# A minibinder on the surface of a MucR family transcriptional regulator

The surface our binder covers is a largely helical face near the N-terminus of a MucR family transcriptional regulator. Leucine, valine, isoleucine and alanine make its middle hydrophobic, while serines and acidic residues line its edges.

The target: MSEYESSDLLDMTAEIVSSYVSNNQVEADALPQLITNIYETVSGLSKGPEPVADAQEPAVSIAKSITPDFLICLEDGRKLKMLKRYLRSKFDMTPEEYRAKWGLPSDYPMVAPNYAKLRSKHAKQIGLGKKAPPAPRKKTK

The starting binder, 71 residues long: SYEMMARVIIAIREAFTKLEENPEDAIKAFRTVYLGIVKNASPDEKRRARKLFDEQVEEMRRIFAERRAAQ

In silico complex, binder last:
Amino acid sequence: MSEYESSDLLDMTAEIVSSYVSNNQVEADALPQLITNIYETVSGLSKGPEPVADAQEPAVSIAKSITPDFLICLEDGRKLKMLKRYLRSKFDMTPEEYRAKWGLPSDYPMVAPNYAKLRSKHAKQIGLGKKAPPAPRKKTK
Amino acid sequence: SYEMMARVIIAIREAFTKLEENPEDAIKAFRTVYLGIVKNASPDEKRRARKLFDEQVEEMRRIFAERRAAQ
């Protein structure tokens, strides 16, 4: 038997909202969204652990989002080599928030594997033979 | 004030009418929240709100009947 039917979720929602309005002043204009939010929250509890941000589905499966040459952003399906800057720039989102939203492991990469390898090679080349750093400007990476 | 309470009752009726397609379940949920709204109301406000609640239940039944007829 299903643990939680639609009628059970509605009953739970109604009881929560009933307790809330009996103890708090609420604006009539805010009530539809409040009821919807509560209903969605209790529904999410019955489904087990899953990231609930706008009930959004990932643009691609998590397994397919990692390739050697690029990552695919679960937010919009964009192919990228470096995810951290993109998330901050477009969604104002940290890597930690992104991983939490989609249920990703803490070691989920923010840089495509082959691109990370290339960057490591360049860091070794740059470090060789320099006595002092160039006079850096404040607007470097 | 009764006017604010009346607007809240109507908003709740509309919300549960959208959330649930089963009339009995929607009316049950609406009644549960209605009781919370009027819990601390004065006897006069409770009397007026009860009349409105009964009217809103009839409105819910009419809406659900129209949905079934349109299917």

Every structure here is computed, and every effect reflects a prediction model's assessment of the interface rather than a measurement. Each variant is made from the best design so far, the current lead, and compared with it.

## The edges of the helical face

We begin with E to V at position 20, in the loop after the binder's first helix. Binding is predicted to stay about the same. Valine still rests against target L10 but gives up a hydrogen bond to target S6, which suggests that bond contributes little. We keep the starting design.

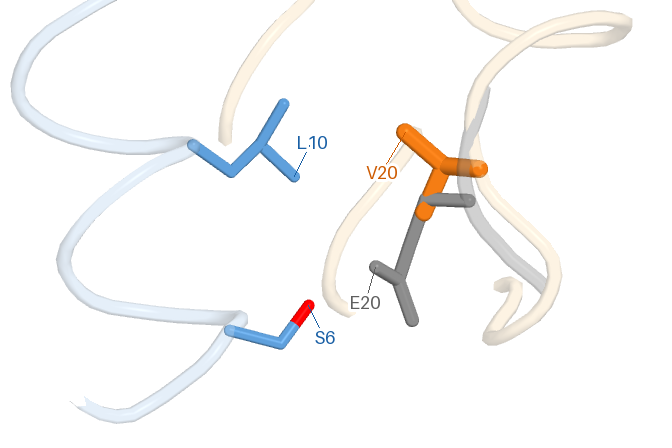
E to V at position 20, with the old side chain gray, the new one orange, and target S6 and L10 blue. In every panel, a dashed line is a polar contact in that particular model; the discussion ignores those that don't recur across predictions.

Next is V to Q at position 8, in helix 1. This is predicted to boost binding greatly. Glutamine keeps valine's packing against target A28 and L31 and adds a hydrogen bond to the backbone of target V26, something a hydrocarbon side chain cannot do. It becomes the current lead.

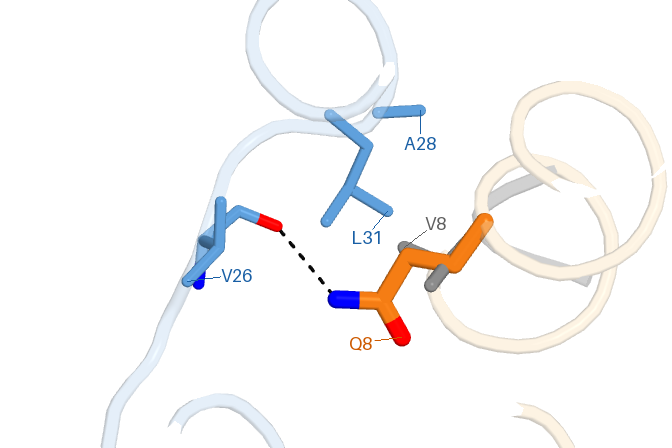
V to Q at position 8, with target V26, A28 and L31.

At the same site, Q to L at position 8 is predicted to diminish binding. The packing remains, but the hydrogen bond disappears. Since valine and leucine both trail glutamine, that bond is the likely advantage, and Q8 stays.

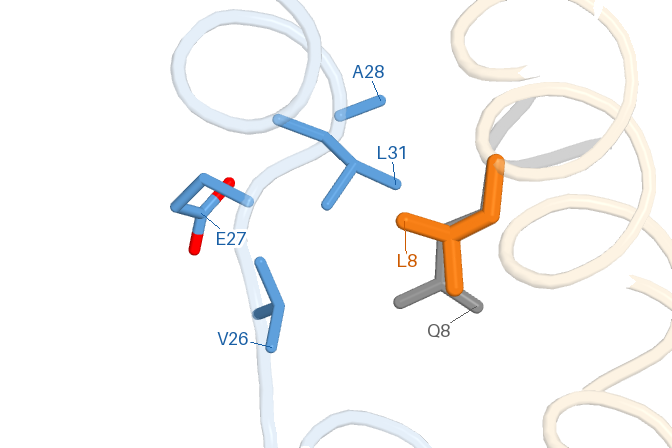
Q to L at position 8, with target V26, E27, A28 and L31.

In helix 2, K to Y at position 28 is predicted to be harmless. Lysine's salt bridge with target D11 gives way to packing against the same residue, perhaps an even trade. The lead is unchanged.

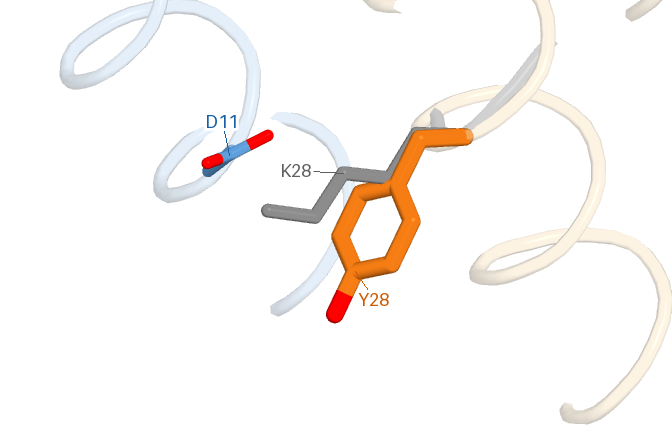
K to Y at position 28, beside target D11.

Back in the loop, E to A at position 20 is predicted to be helpful. In the current lead, glutamate only leans on target L10, and alanine hardly reaches it. These contacts do not explain the gain, though removing a charge beside a hydrophobic residue might contribute. We carry A20 forward.

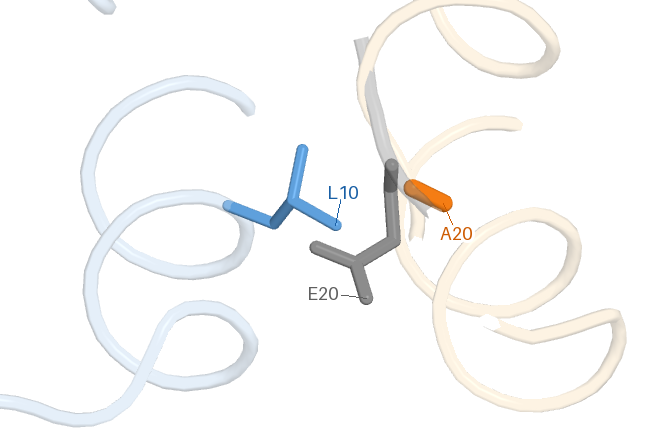
E to A at position 20 near target L10, with the old binder laid onto the new pose.

## The binder's C-terminal end and position 28

At the binder's tip, Q to Y at position 71 is predicted to be harmful. Glutamine lies against target L80, on a strand outside the helical face, whereas tyrosine finds no lasting partner. Binder G36 gains a backbone hydrogen bond to target S18, apparently too little to compensate. Q71 stays.

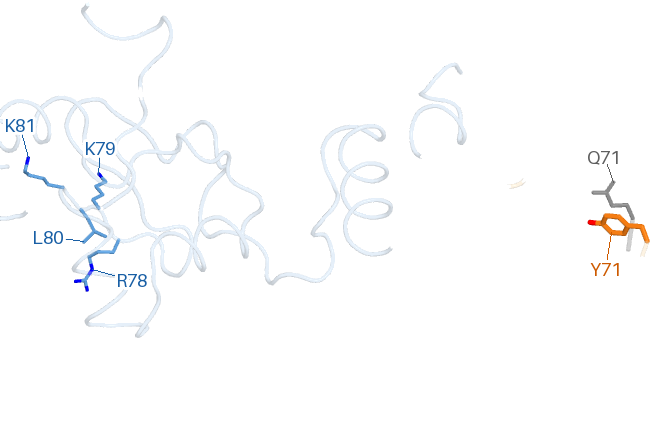
Q to Y at position 71, with target R78, K79, L80 and K81.

Now two replacements come together: K to R at position 28 and A to L at position 70, in helix 3. This variant is predicted to bind better. Arginine preserves the salt bridge to target D11. Alanine makes backbone hydrogen bonds with target K81 and M82; leucine keeps the first and settles against target M82, R85 and Y86.

Elsewhere, binder K18 gains a salt bridge to target D92, and binder G36 and R67 gain hydrogen bonds to target S18 and S89, respectively. Leucine's larger nonpolar surface is a plausible contributor, but we cannot separate the two replacements. Both enter the lead.

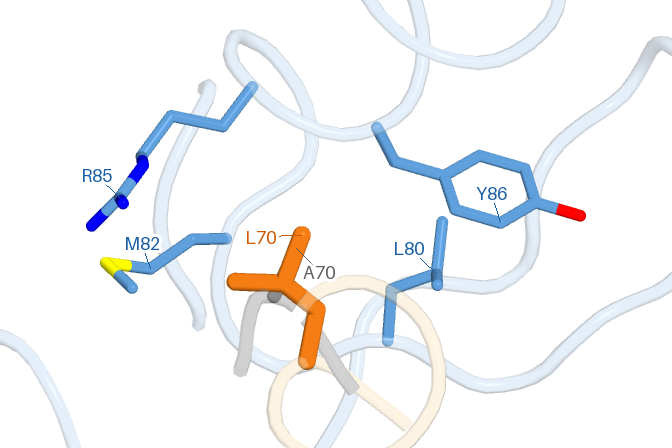
A to L at position 70, with target L80, M82, R85 and Y86.

Nearby, R to K at position 67 is predicted to diminish binding. Arginine lies against target Y86 and K90 and hydrogen-bonds to target S89, while lysine holds no stable contact. The salt bridges from binder K18 to target D92 and from binder E21 to target R78 and K90 also vanish. Positive charge alone seems insufficient, so we keep arginine.

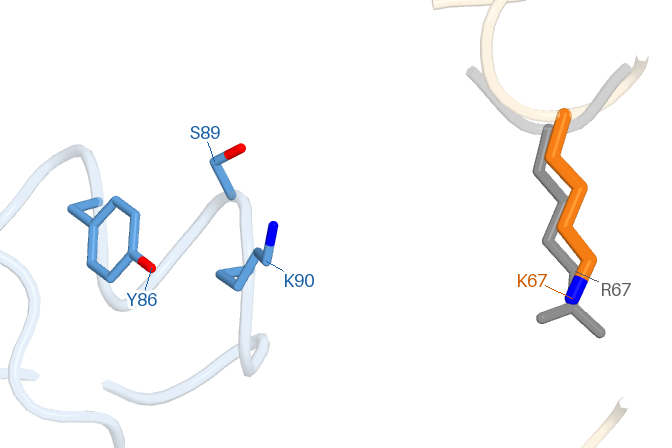
R to K at position 67, with target Y86, S89 and K90.

The next variant combines R to D at position 28 with L to I at position 70, and is predicted to bind far worse. Both positions lose their target contacts, and the bridges from binder K18 and E21 go too. Aspartate may be repelled by target D11, and beta-branched isoleucine may fit poorly where leucine sits. Either could be responsible, and neither is kept.

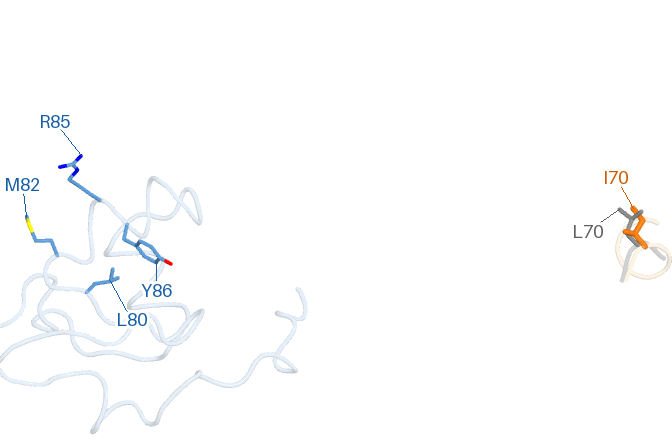
L to I at position 70, with target L80, M82, R85 and Y86.

Pairing R to K at position 28 with Q to K at position 71 is predicted to diminish binding sharply. K28 still bridges to target D11, but position 71 lets go of target L80, and binder K18 and E21 again lose their bridges. The contacts cast suspicion on position 71 without isolating it. The lead stands.

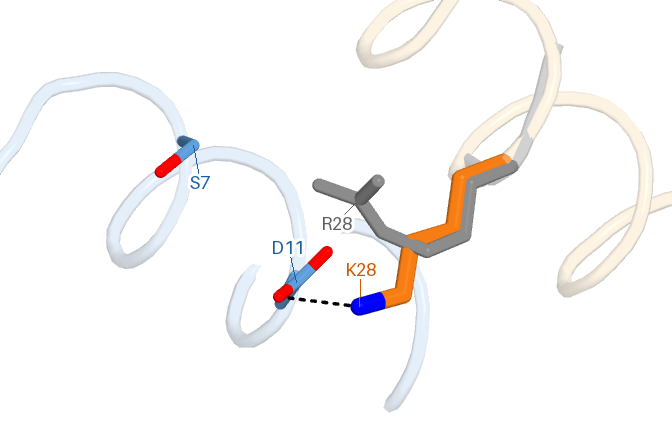
R to K at position 28, with target S7 and D11.

## The hydrophobic center and its charged flank

In helix 2, V to Y at position 33 is predicted to be very harmful. Valine fits against target A14 and V17, whereas tyrosine meets V17 and S18. Neighboring contacts rearrange: binder A11 and A15 leave target P32, and binder T32 loses its hydrogen bond to target S18. The ring is probably too bulky for this space, and valine stays.

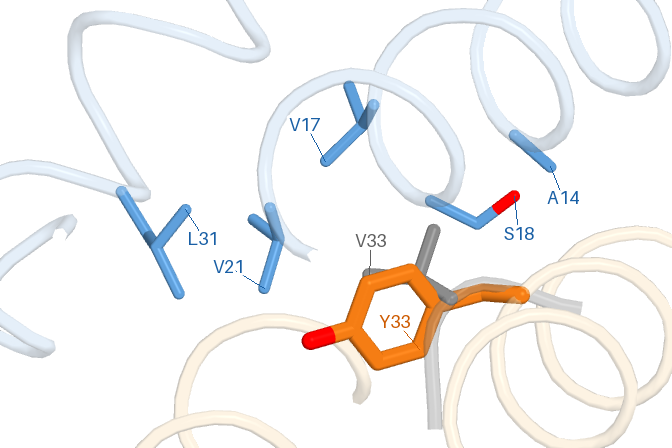
V to Y at position 33, with target A14, V17, S18, V21 and L31.

In helix 1, we take A to Y at position 15 together with K to A at position 18. The variant is predicted to bind worse. Tyrosine retains contact with target P32 and I35 and adds packing and hydrogen bonds to target T36. However, A18 cannot pair with target D92, and binder E21 loses its bridges. The losses appear to outweigh the gains, though neither replacement can be blamed alone. Both are dropped.

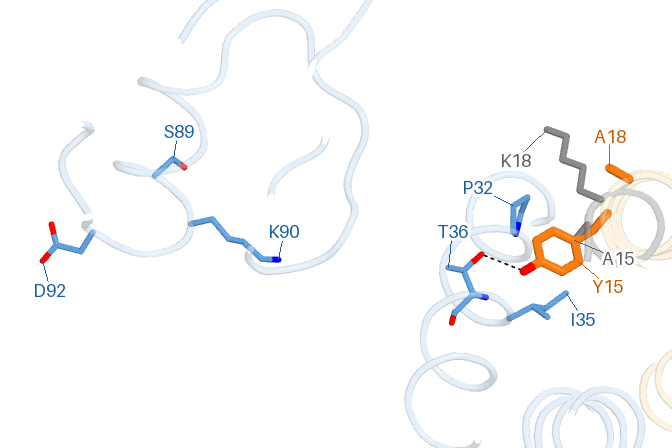
A to Y at position 15 and K to A at position 18, with target P32, I35, T36 and D92.

In helix 3, E to N at position 66 is predicted to diminish binding. Glutamate forms a salt bridge with target R85, while the shorter, neutral asparagine has no consistent contact. Binder K18 and E21 also lose their bridges, suggesting that the contacts on this flank depend on one another. We retain E66.

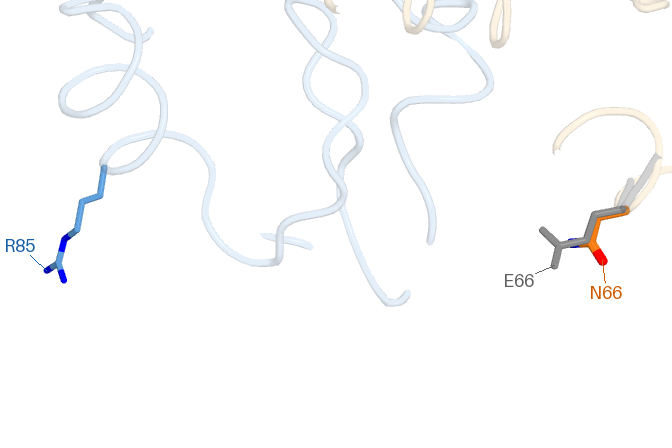
E to N at position 66, beside target R85.

Returning to helix 1, I to V at position 12 is predicted to leave binding much as it is. The smaller side chain keeps target I35 but no longer reaches target L31, a contact that seems dispensable here. Isoleucine remains in the lead.

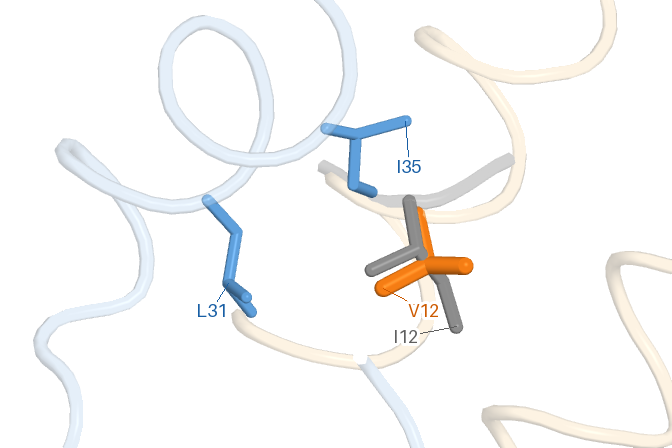
I to V at position 12, with target L31 and I35.

In helix 2, I to L at position 37 is predicted to be harmless. Both isomers sit against target V21, so the exact branching appears to matter little. The lead keeps I37.

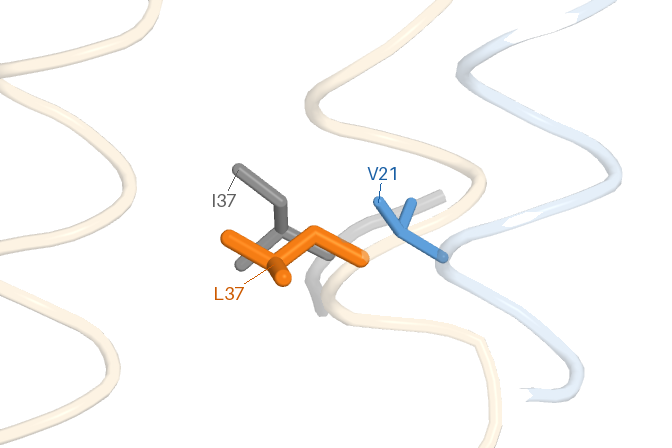
I to L at position 37, beside target V21.

## Around the rim of the interface

In the loop after helix 1, E to D at position 21 is predicted to have little effect on binding. Glutamate pairs with target R78 and K90, while the shorter aspartate reaches only K90. That remaining bridge may be enough, but the lead does not change.

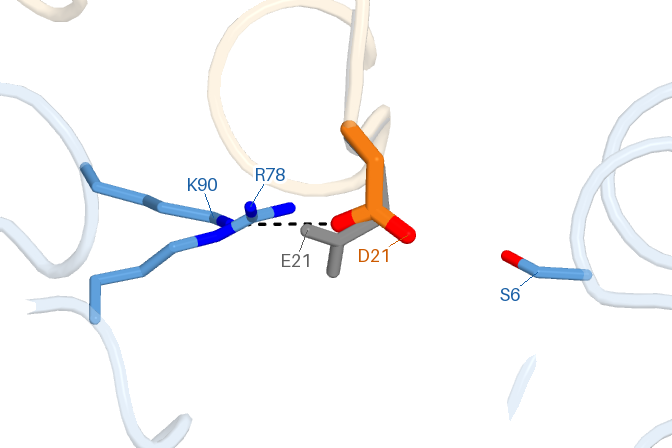
E to D at position 21, with target S6, R78 and K90.

A charge reversal in helix 1, R to E at position 7, is predicted to be neutral for binding. In the current lead, arginine only grazes target E27 and A28, and glutamate just brushes A28. There is probably little here to disturb, and R7 stays.

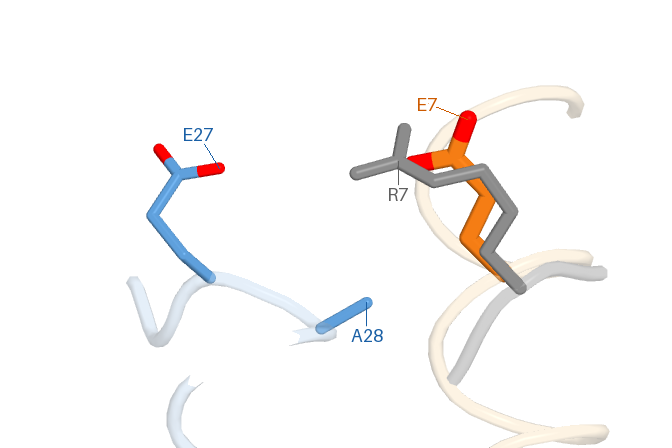
R to E at position 7, with target E27 and A28.

With G to A at position 36, in helix 2, the variant is predicted to bind about as well. A backbone hydrogen bond to target S18 becomes a packing contact. Binder T32 loses its own bond to S18, and binder I37 and K39 part from target V21 and S22. The contacts do not show why this costs so little. We keep glycine.

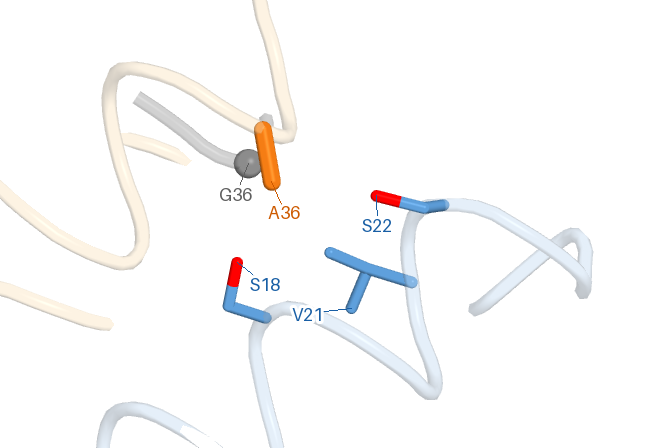
G to A at position 36, with target S18, V21 and S22.

In helix 1, K to P at position 18 is predicted to be harmful. Lysine's packing and salt bridge with target D92 disappear, the binder shifts on the target, and binder E21 and E66 lose their bridges. Proline lacks a backbone amide hydrogen, so it may disturb the helix as well as remove the charge. Lysine stays.

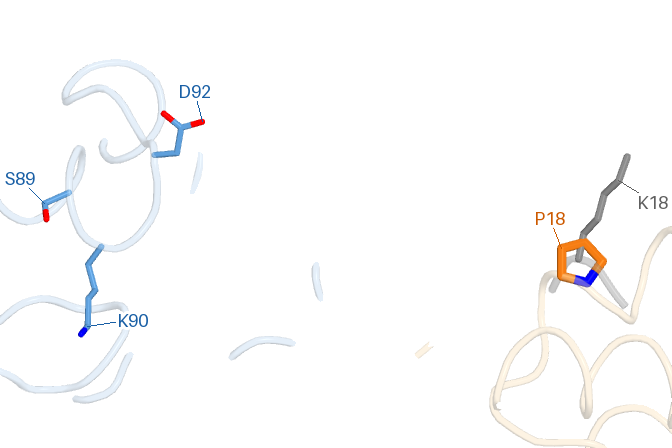
K to P at position 18, with target S89, K90 and D92.

## The whole interface

The best design carries V to Q at position 8, E to A at position 20, K to R at position 28 and A to L at position 70. It is predicted to bind far better than the start, and its interface is modelled with confidence.

Its sequence: SYEMMARQIIAIREAFTKLAENPEDAIRAFRTVYLGIVKNASPDEKRRARKLFDEQVEEMRRIFAERRALQ

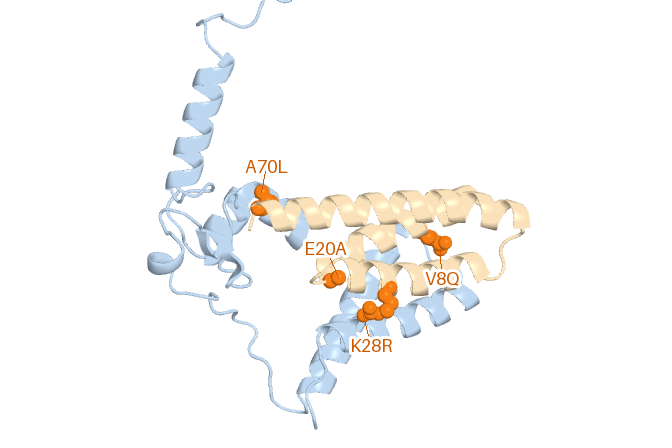
The final complex, with the target pale blue, the binder pale orange, and side chains that differ from the start as orange spheres.

So what does this target want? On the helical face, the predictions favor a hydrophobic center, with binder I12, A15, F16, L19, A29, V33 and I37 covering target L10, A14, V17, V21, L31, P32 and I35. Similar aliphatic residues are tolerated at binder positions 12 and 37. Around that center, the favored binder has glutamine at 8 to reach the target backbone, a small alanine at 20, and a long side chain at 28, here arginine, to meet target D11.

On the flank running from target R78 to D92, the predictions favor complementary charges: lysine at binder position 18 and acidic residues at 21 and 66. Binder R67, L70 and Q71 complete that patch with hydrogen bonds and packing. The evidence for R28 and L70 comes from paired replacements, so they are best kept together.

The predictions argue against a bulky ring at binder position 33, proline at 18, a purely hydrophobic side chain at 8, and replacements that loosen the binder's C-terminal end from the target, even one as mild as R to K at position 67.